# A nanobody against a Closterium UspA domain, swap by swap

A loop glutamate sits at the heart of this site, where the starting nanobody meets it with a serine, a phenylalanine and an arginine. It belongs to our target, a UspA domain-containing protein from the Closterium peracerosum-strigosum-littorale complex.

Target sequence: MAEEAVVKKRKVMVALDGSDFSRQAFDFAVAKIFRPEKDLVVLFNVRAASGDAGAENPILEEYKKLAEEKGLEHVTIEEKGDPREAIISTVEKESVDLLVIGSHGKGMTKRLLLGSVSDYCAHHSSCPVLIHRPQPKKA

Starting nanobody: QVQLVESGGGLVQAEGSLRLSCLVSGDFARIFSLGWYRQAPGKQREFVARIFSSGNTVYADSVRGRFTISKDNSKKTLYLQMGSLQPEDTAVYYCRLGSYETYWGQGTQVTVSS

Modelled complex:
Amino acid sequence: MAEEAVVKKRKVMVALDGSDFSRQAFDFAVAKIFRPEKDLVVLFNVRAASGDAGAENPILEEYKKLAEEKGLEHVTIEEKGDPREAIISTVEKESVDLLVIGSHGKGMTKRLLLGSVSDYCAHHSSCPVLIHRPQPKKA
Amino acid sequence: QVQLVESGGGLVQAEGSLRLSCLVSGDFARIFSLGWYRQAPGKQREFVARIFSSGNTVYADSVRGRFTISKDNSKKTLYLQMGSLQPEDTAVYYCRLGSYETYWGQGTQVTVSS
């Protein structure tokens, strides 16, 4: 009318690598973290430096579909290179308000408490980090 | 400088149909979704339907099967086709643009008489 109302959304980034760990972190965020009317979900994936850079990213396409089914506004971001640096730089560049990440990555076992990526993010992120862990049976 | 202008509201008999339009103009970085919300007197604004840039749609349970959201990118217009209207659908209907920010239209009144 005479005045436009602009409502700033919280940016919640989820780092995804195709593993069950990152899927469980995403599912947890759907259930307990995301606020559909108030959040912009940043679906983030880092591809290996080599290999086929094809036009489609199957990990991000799957999560885009899941987010839409849940009514979540989202963007997808794909980067290449070292996941540790790519995640941290994207958090800064995109002004991410909350980073959600699984404790382990693709190909890892639960023997470690944290994988190298989640550990790095815990030490270097400029925003709060939620690390989703399956309950360890023997810590 | 985002503007959302709704039109197509009015008075309609129960079981009737209406088509709402929302013209989108102005400067915005990117559209993630467009949607319709409604607010009946004395109630909170509630979600009606959303269409994502992909074309995928989501509906509130109360309108599923009766309402259809669509868009025409060339005309920068969002639509809501409302069928089988009931008095409970009476409300001010708002267009919403979801970008990095949220933008609202001024609303258009829909009144369904019994």

All structures and outcomes here come from computed predictions, not from measurements. Numbering runs sequentially along each chain rather than by an antibody scheme.

That glutamate is the target's Glu73, hydrogen-bonded to the binder's Ser33 in CDR1 and salt-bridged to its Arg96 in CDR3. CDR2 covers the target from Glu68 to His74, while CDR3 follows the N-terminal segment from Val6 to Lys11. Each candidate is made from, and compared with, the best design so far, which we call the baseline.

## E101Y

Relative to the starting design, E101Y is predicted to favor complex formation. The CDR3 glutamate touches only the target's Val6, whereas tyrosine lies along Val6, Val7 and Lys8. A broad ring probably covers this partly nonpolar stretch better than a carboxylate can. Tyr101 joins the baseline.

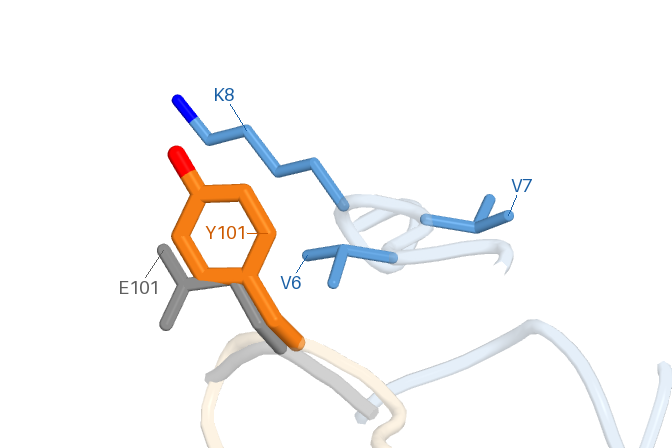
E101Y, with the old side chain in gray, the new one in orange and target Val6, Val7 and Lys8 in blue. Dashes in these pictures mark polar contacts in a single prediction; the description keeps to bonds found in a majority of the models.

## R50H+Y101E

In silico, R50H+Y101E should lower affinity sharply. In the baseline, CDR2's Arg50 forms a salt bridge with target Glu37 and a hydrogen bond to the Gly71 backbone. Histidine is shorter and mostly neutral, and the other swap undoes the previous gain. The candidate cannot be placed reliably on the target, so we cannot say which contacts survive.

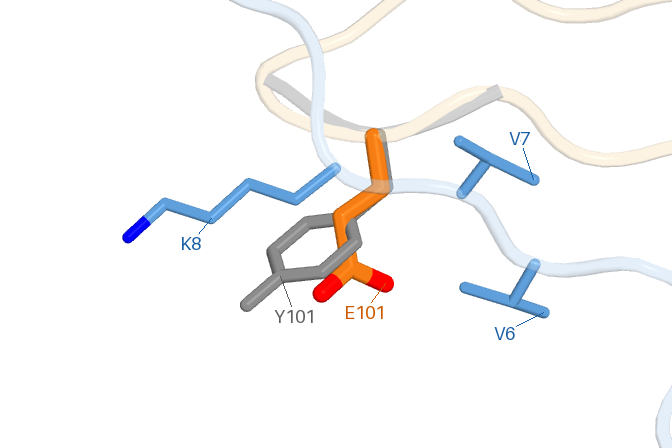
Y101E, overlaid on the earlier pose, beside target Val6, Val7 and Lys8.

## F32I+V58Y

F32I+V58Y leaves the binder's predicted hold tighter than the baseline's. In CDR1, isoleucine keeps the phenylalanine's contacts with target Leu40 and Glu73 and also reaches Val75. In CDR2, Val58 only grazes target Glu68 and Gly71, while tyrosine rests against Glu69, Lys70 and Gly71 at the end of a helix.

Either swap could improve the fit, and the pair prevails although the binder's Arg96 loses a hydrogen bond to the target's Glu37 backbone. Both are carried forward.

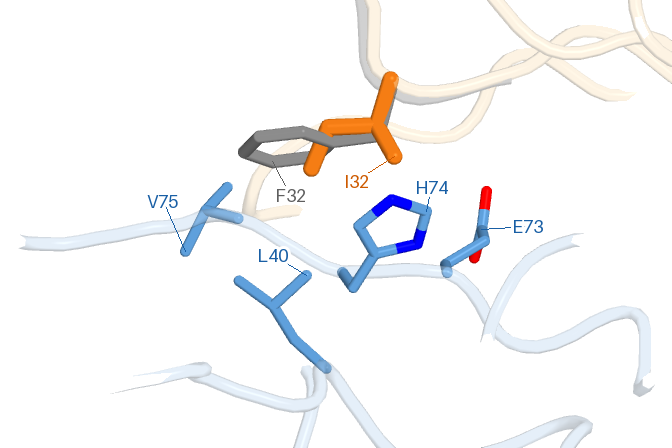
F32I beside target Leu40, Glu73, His74 and Val75.

## Y58V+Y101E

The Y58V+Y101E candidate is expected to be less able to bind. Val58 again skims the target's helix end, and Glu101 retains Val6 but gives up Val7 and Lys8. A new contact between the binder's Tyr100 and target Val75 does not compensate. Since Ile32 is still present, at least one of the removed tyrosines seems to matter in its own right.

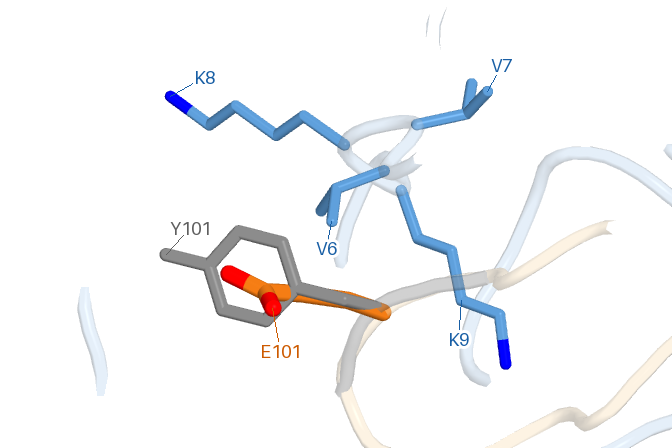
Y101E along target Val6, Val7, Lys8 and Lys9.

## I32M+F52L

Against the baseline, I32M+F52L seems to disfavor the modelled complex. Methionine keeps target Leu40 and Glu73 but trades Val75 for His74. In CDR2, Phe52 spans target Glu68 and the run from Gly71 to His74, of which leucine keeps only Glu68.

Nearby, the binder's Tyr37 loses its hydrogen bond to target Glu37, and its Ser54 and Asn56 lose contacts with Glu68, although its Tyr58 and Arg96 gain hydrogen bonds to the target backbone. Losing the ring is a plausible cause, but methionine may contribute. Neither swap is kept.

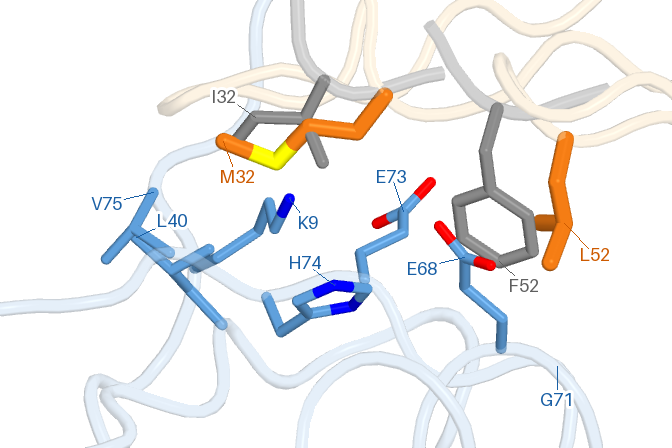
I32M+F52L among target Leu40, Glu68, Gly71, Glu73, His74 and Val75.

## R96N

By computation, R96N should reduce affinity greatly. The binder's Arg96 pairs with target Glu73 while sitting close to the like charge of Lys9. Asparagine would remove that repulsion, but it has neither the charge nor the reach for the salt bridge, and no dependable binding geometry emerges. This lone swap suggests that the arginine is worth much more than its awkward neighbor costs.

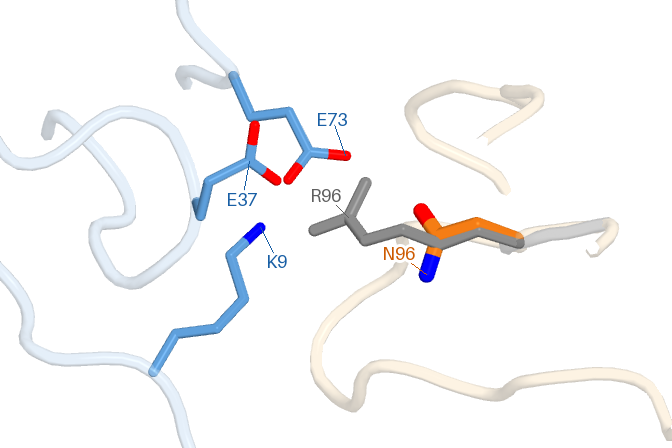
R96N, superimposed on the earlier pose, with target Lys9, Glu37 and Glu73.

## Y100P+Y101H

Y100P+Y101H leaves the modelled grip much looser. CDR3's Tyr100 lies against target Lys11 and Leu40, whereas proline merely brushes Val7 and Lys9. His101 keeps the tyrosine's partners, target Val6 through Lys8. Suspicion therefore falls on proline, which removes a ring and constrains the backbone, though the pair does not isolate it.

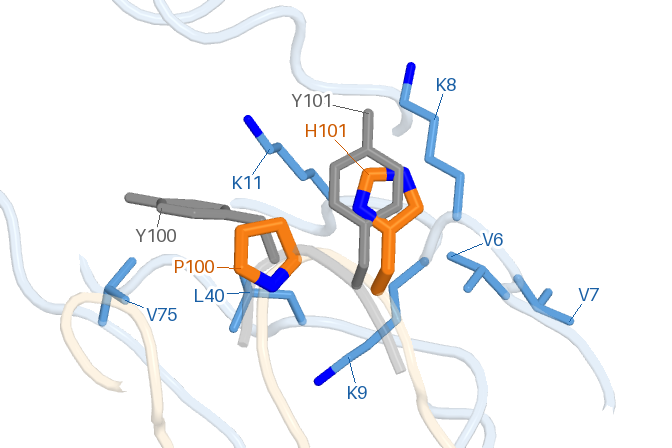
Y100P+Y101H with target Val6 through Lys9, Lys11 and Leu40.

## S99R+Y100N

S99R+Y100N is predicted to leave the nanobody far less able to bind. In the baseline, CDR3's Ser99 hydrogen-bonds through its backbone to target Lys9. The candidate has no trustworthy placement, so we can only reason from chemistry. Arginine brings bulk and positive charge to a lysine-rich segment, and asparagine offers little to replace the ring against target Lys11 and Leu40.

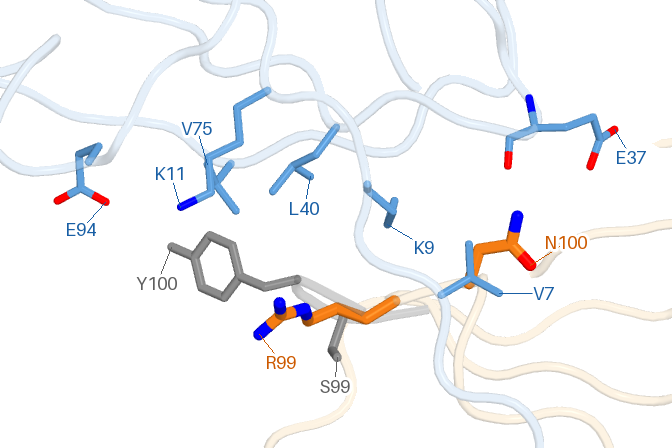
S99R+Y100N, laid onto the earlier pose, near target Lys9, Lys11, Glu37 and Leu40.

## I32L+R50T

Compared with the baseline, I32L+R50T is computed to disfavor complex formation. Leucine retains target Val75 but loses Leu40 and Glu73, which hints that branching matters as well as hydrophobicity. Threonine gives up Arg50's hydrogen bond to the target's Gly71 backbone and finds no lasting partner. Either loss could account for the decline.

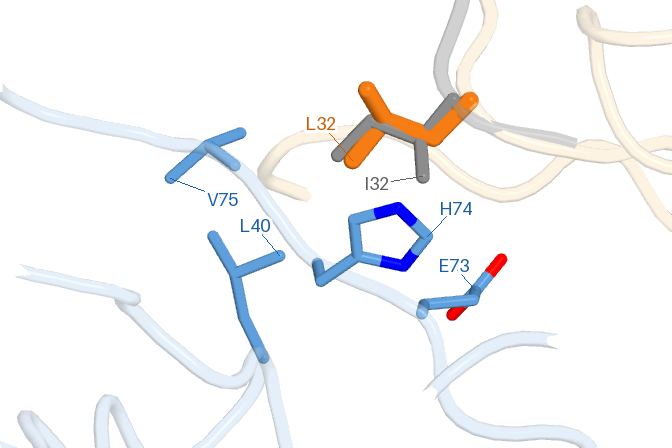
I32L next to target Leu40, Glu73, His74 and Val75.

## Y58L+Y100V

In silico, Y58L+Y100V should lower affinity. Leu58 hardly reaches target Glu69 and Gly71, and Val100 keeps Leu40 but not Lys11. The binder's Phe52 also slips off target His74, while its Arg96 regains the bond to the Glu37 backbone. These aliphatic side chains appear too small to cover what the tyrosines do.

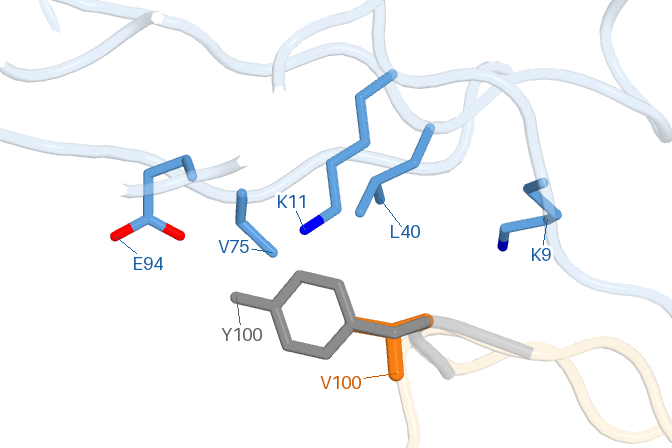
Y100V with target Lys9, Lys11, Leu40 and Val75.

## S33A+Y58V

With S33A+Y58V, the predicted hold is far looser than the baseline's. Alanine still touches target Glu73 but lacks the hydroxyl that bonds to it, and Val58 again withdraws from the helix end. The binder's Ile32 loses target Leu40, and its Asn56 no longer rests against Glu68.

New links from the binder's Arg50 to target Glu73 and from its Trp104 to the Ala5 backbone do not rescue it. The drop exceeds that of Y58V+Y101E, which suggests a role for the serine hydroxyl without proving it.

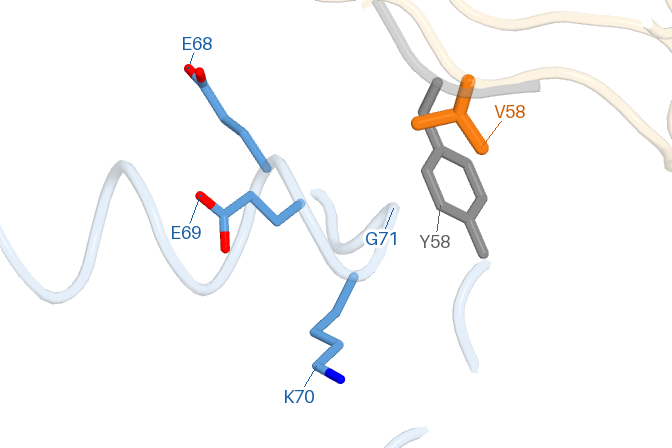
Y58V beside target Glu68, Glu69, Lys70 and Gly71.

## S99Q

The S99Q candidate is expected to be much less able to bind. No convincing complex is obtained, and the old contacts do not explain why, since Ser99 bonds to target Lys9 through backbone atoms that glutamine also has. Perhaps a long side chain disturbs the shape of CDR3, which would also fit the earlier candidate carrying Arg99.

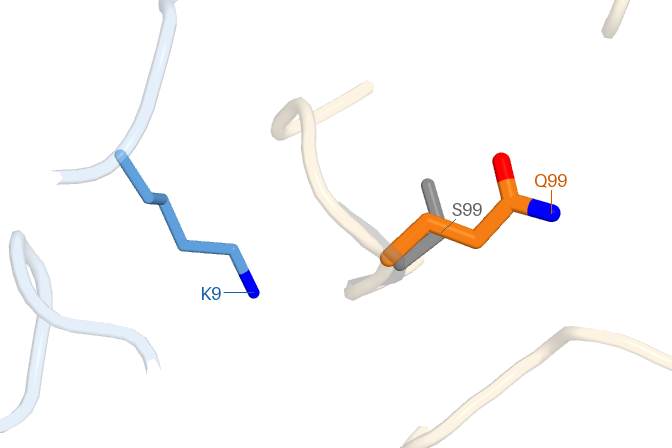
S99Q next to target Lys9.

## F52R+Y58E

Relative to the baseline, F52R+Y58E is predicted to disfavor complex formation strongly. These CDR2 rings together cover the target from Glu68 to His74, and with charges in their place the binder's position becomes uncertain. Lost packing is a likely reason, and the new Glu58 may also be repelled by target Glu68 and Glu69.

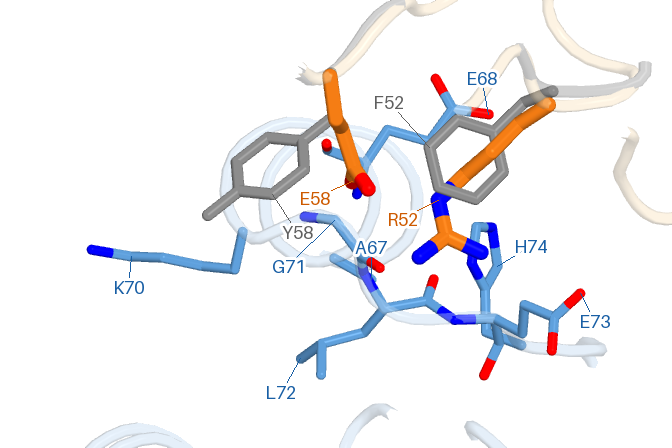
F52R+Y58E, overlaid on the earlier pose, with target Glu68 and Lys70 through His74.

## R50L

According to the calculation, R50L should cut affinity severely. Leucine touches target Gly71 but cannot donate arginine's hydrogen bond to its backbone. In the binder's framework, Tyr37 loses its bond to target Glu37, while Trp104 gains a backbone bond to Ala5. This acidic neighborhood seems to call for a long, positive donor, in keeping with the histidine and threonine candidates.

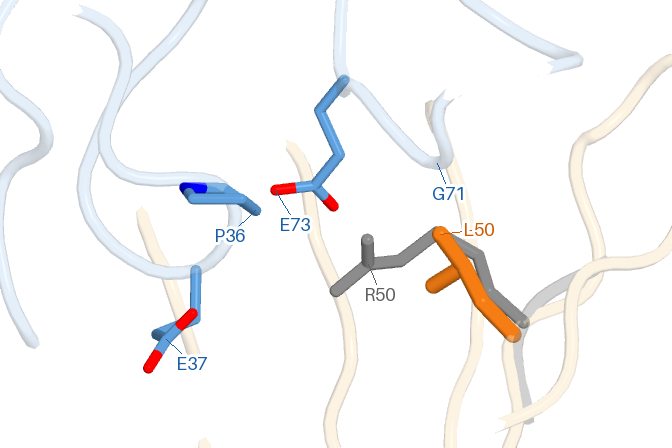
R50L among target Pro36, Glu37, Gly71 and Glu73.

## Y100S+T102R

Y100S+T102R leaves the computed hold on the target much looser. In the baseline, Tyr100 covers target Lys11 and Leu40, and Thr102 pairs backbone to backbone with Val7. The candidate's placement is too uncertain to read new contacts. Serine presumably forfeits the ring's packing, and arginine may put positive charge too near target Lys9.

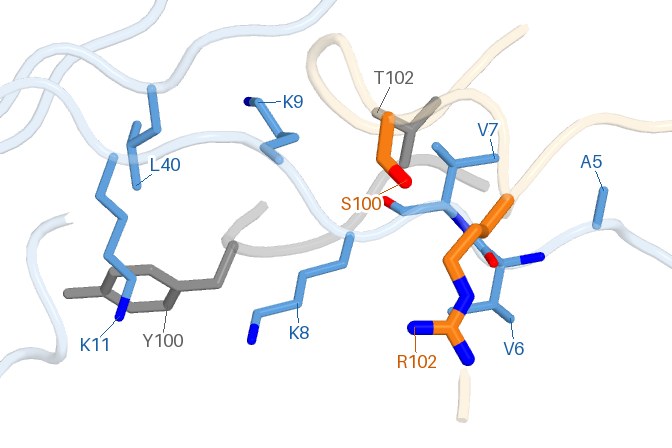
Y100S+T102R, set onto the earlier pose, with target Val7, Lys9, Lys11 and Leu40.

## F52N+N56K

F52N+N56K is modelled as leaving the binder far less able to engage the target. CDR2's Asn56 hydrogen-bonds to target Glu68, and lysine could in principle pair with that carboxylate, but no reliable arrangement is found. As in the other candidates that replace Phe52, losing the ring is a reasonable explanation, although a second swap always accompanies it.

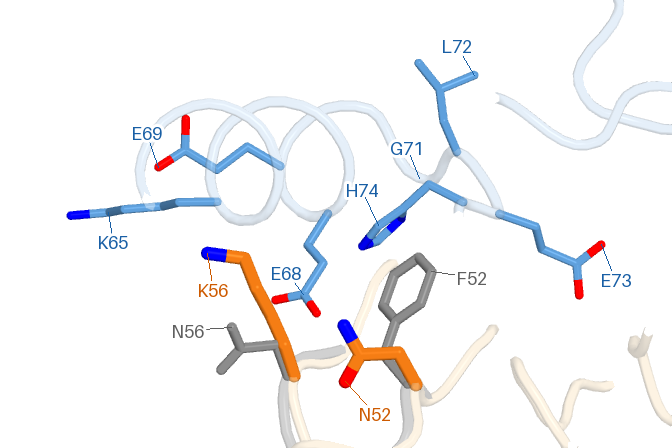
F52N+N56K, superimposed on the earlier pose, near target Glu68 and Gly71 through His74.

## S99T+T102I

Relative to the baseline, S99T+T102I is predicted to favor complex formation. Both residues preserve their backbone hydrogen bonds, Thr99 to target Lys9 and Ile102 to Val7. Isoleucine also packs against Val7 and Lys9, plausibly adding nonpolar cover beside the backbone pairing.

Elsewhere, the binder's Arg96 recovers its bond to the target's Glu37 backbone, and its Trp104 meets Glu4. The contributions of the two swaps cannot be separated, and both enter the baseline.

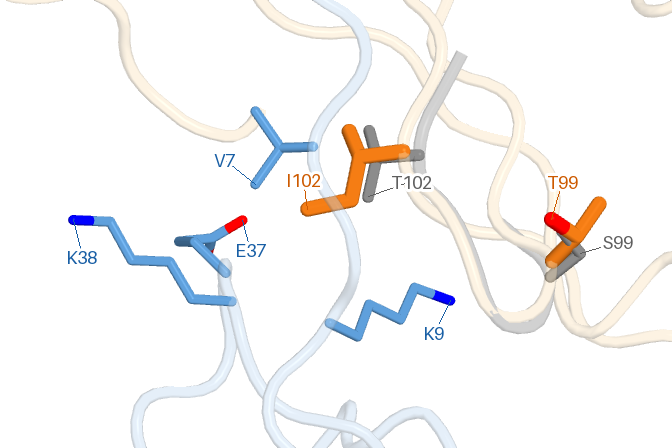
S99T+T102I with target Val7, Lys9, Glu37 and Lys38.

## N56R

In silico, N56R should leave affinity about the same. Arginine stays against target Glu68 and replaces asparagine's hydrogen bond with a salt bridge. The added attraction may be offset by the cost of desolvating and ordering a long side chain. The baseline keeps Asn56.

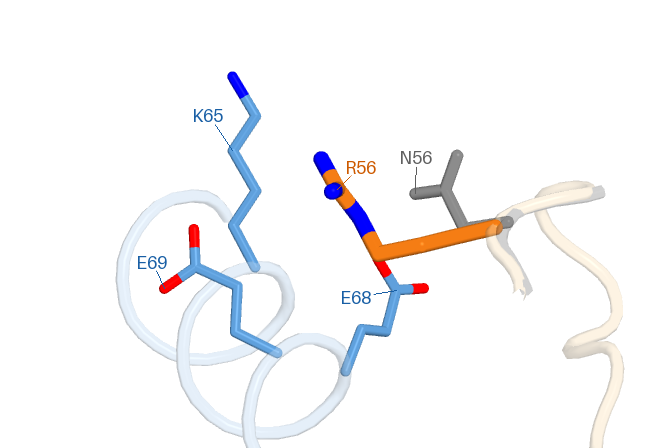
N56R beside target Lys65, Glu68 and Glu69.

## F32I+V58Y+S99T+E101Y+T102I

The best design overall carries these five swaps. It is predicted to bind far better than the starting nanobody, and its interface is modelled with confidence.

Final nanobody: QVQLVESGGGLVQAEGSLRLSCLVSGDFARIISLGWYRQAPGKQREFVARIFSSGNTYYADSVRGRFTISKDNSKKTLYLQMGSLQPEDTAVYYCRLGTYYIYWGQGTQVTVSS

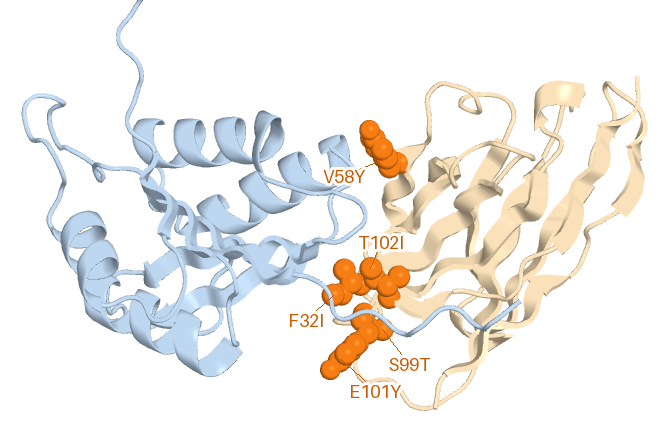
The whole final complex, with the target in pale blue, the binder in pale orange and the side chains that differ from the start as orange spheres.

## What this target wants from a binder

Around the target's Glu37, Gly71 and Glu73, the predictions favor positive charge and hydrogen-bond donors. The binder's Arg50 and Arg96 have the clearest support, since replacing either alone is very costly. Its Ser33 and Tyr37 complete that polar network.

Beside it, they favor broad packing surfaces on the binder: Phe52 over the target's Gly71 loop, Tyr58 at the helix end, Tyr100 against Lys11 and Leu40, and Tyr101 along Val6 to Lys8. Of these, only Tyr101 is supported by a lone swap. Branched, nonpolar isoleucine appears to suit binder positions 32 and 102, and CDR3 should keep its backbone bonds to target Val7 and Lys9, with a compact serine or threonine at 99. Binder position 56 accepts either asparagine or arginine opposite target Glu68.

The predictions argue against neutralizing the central arginines, placing a long side chain at 99, or trading the aromatic rings for small or charged residues.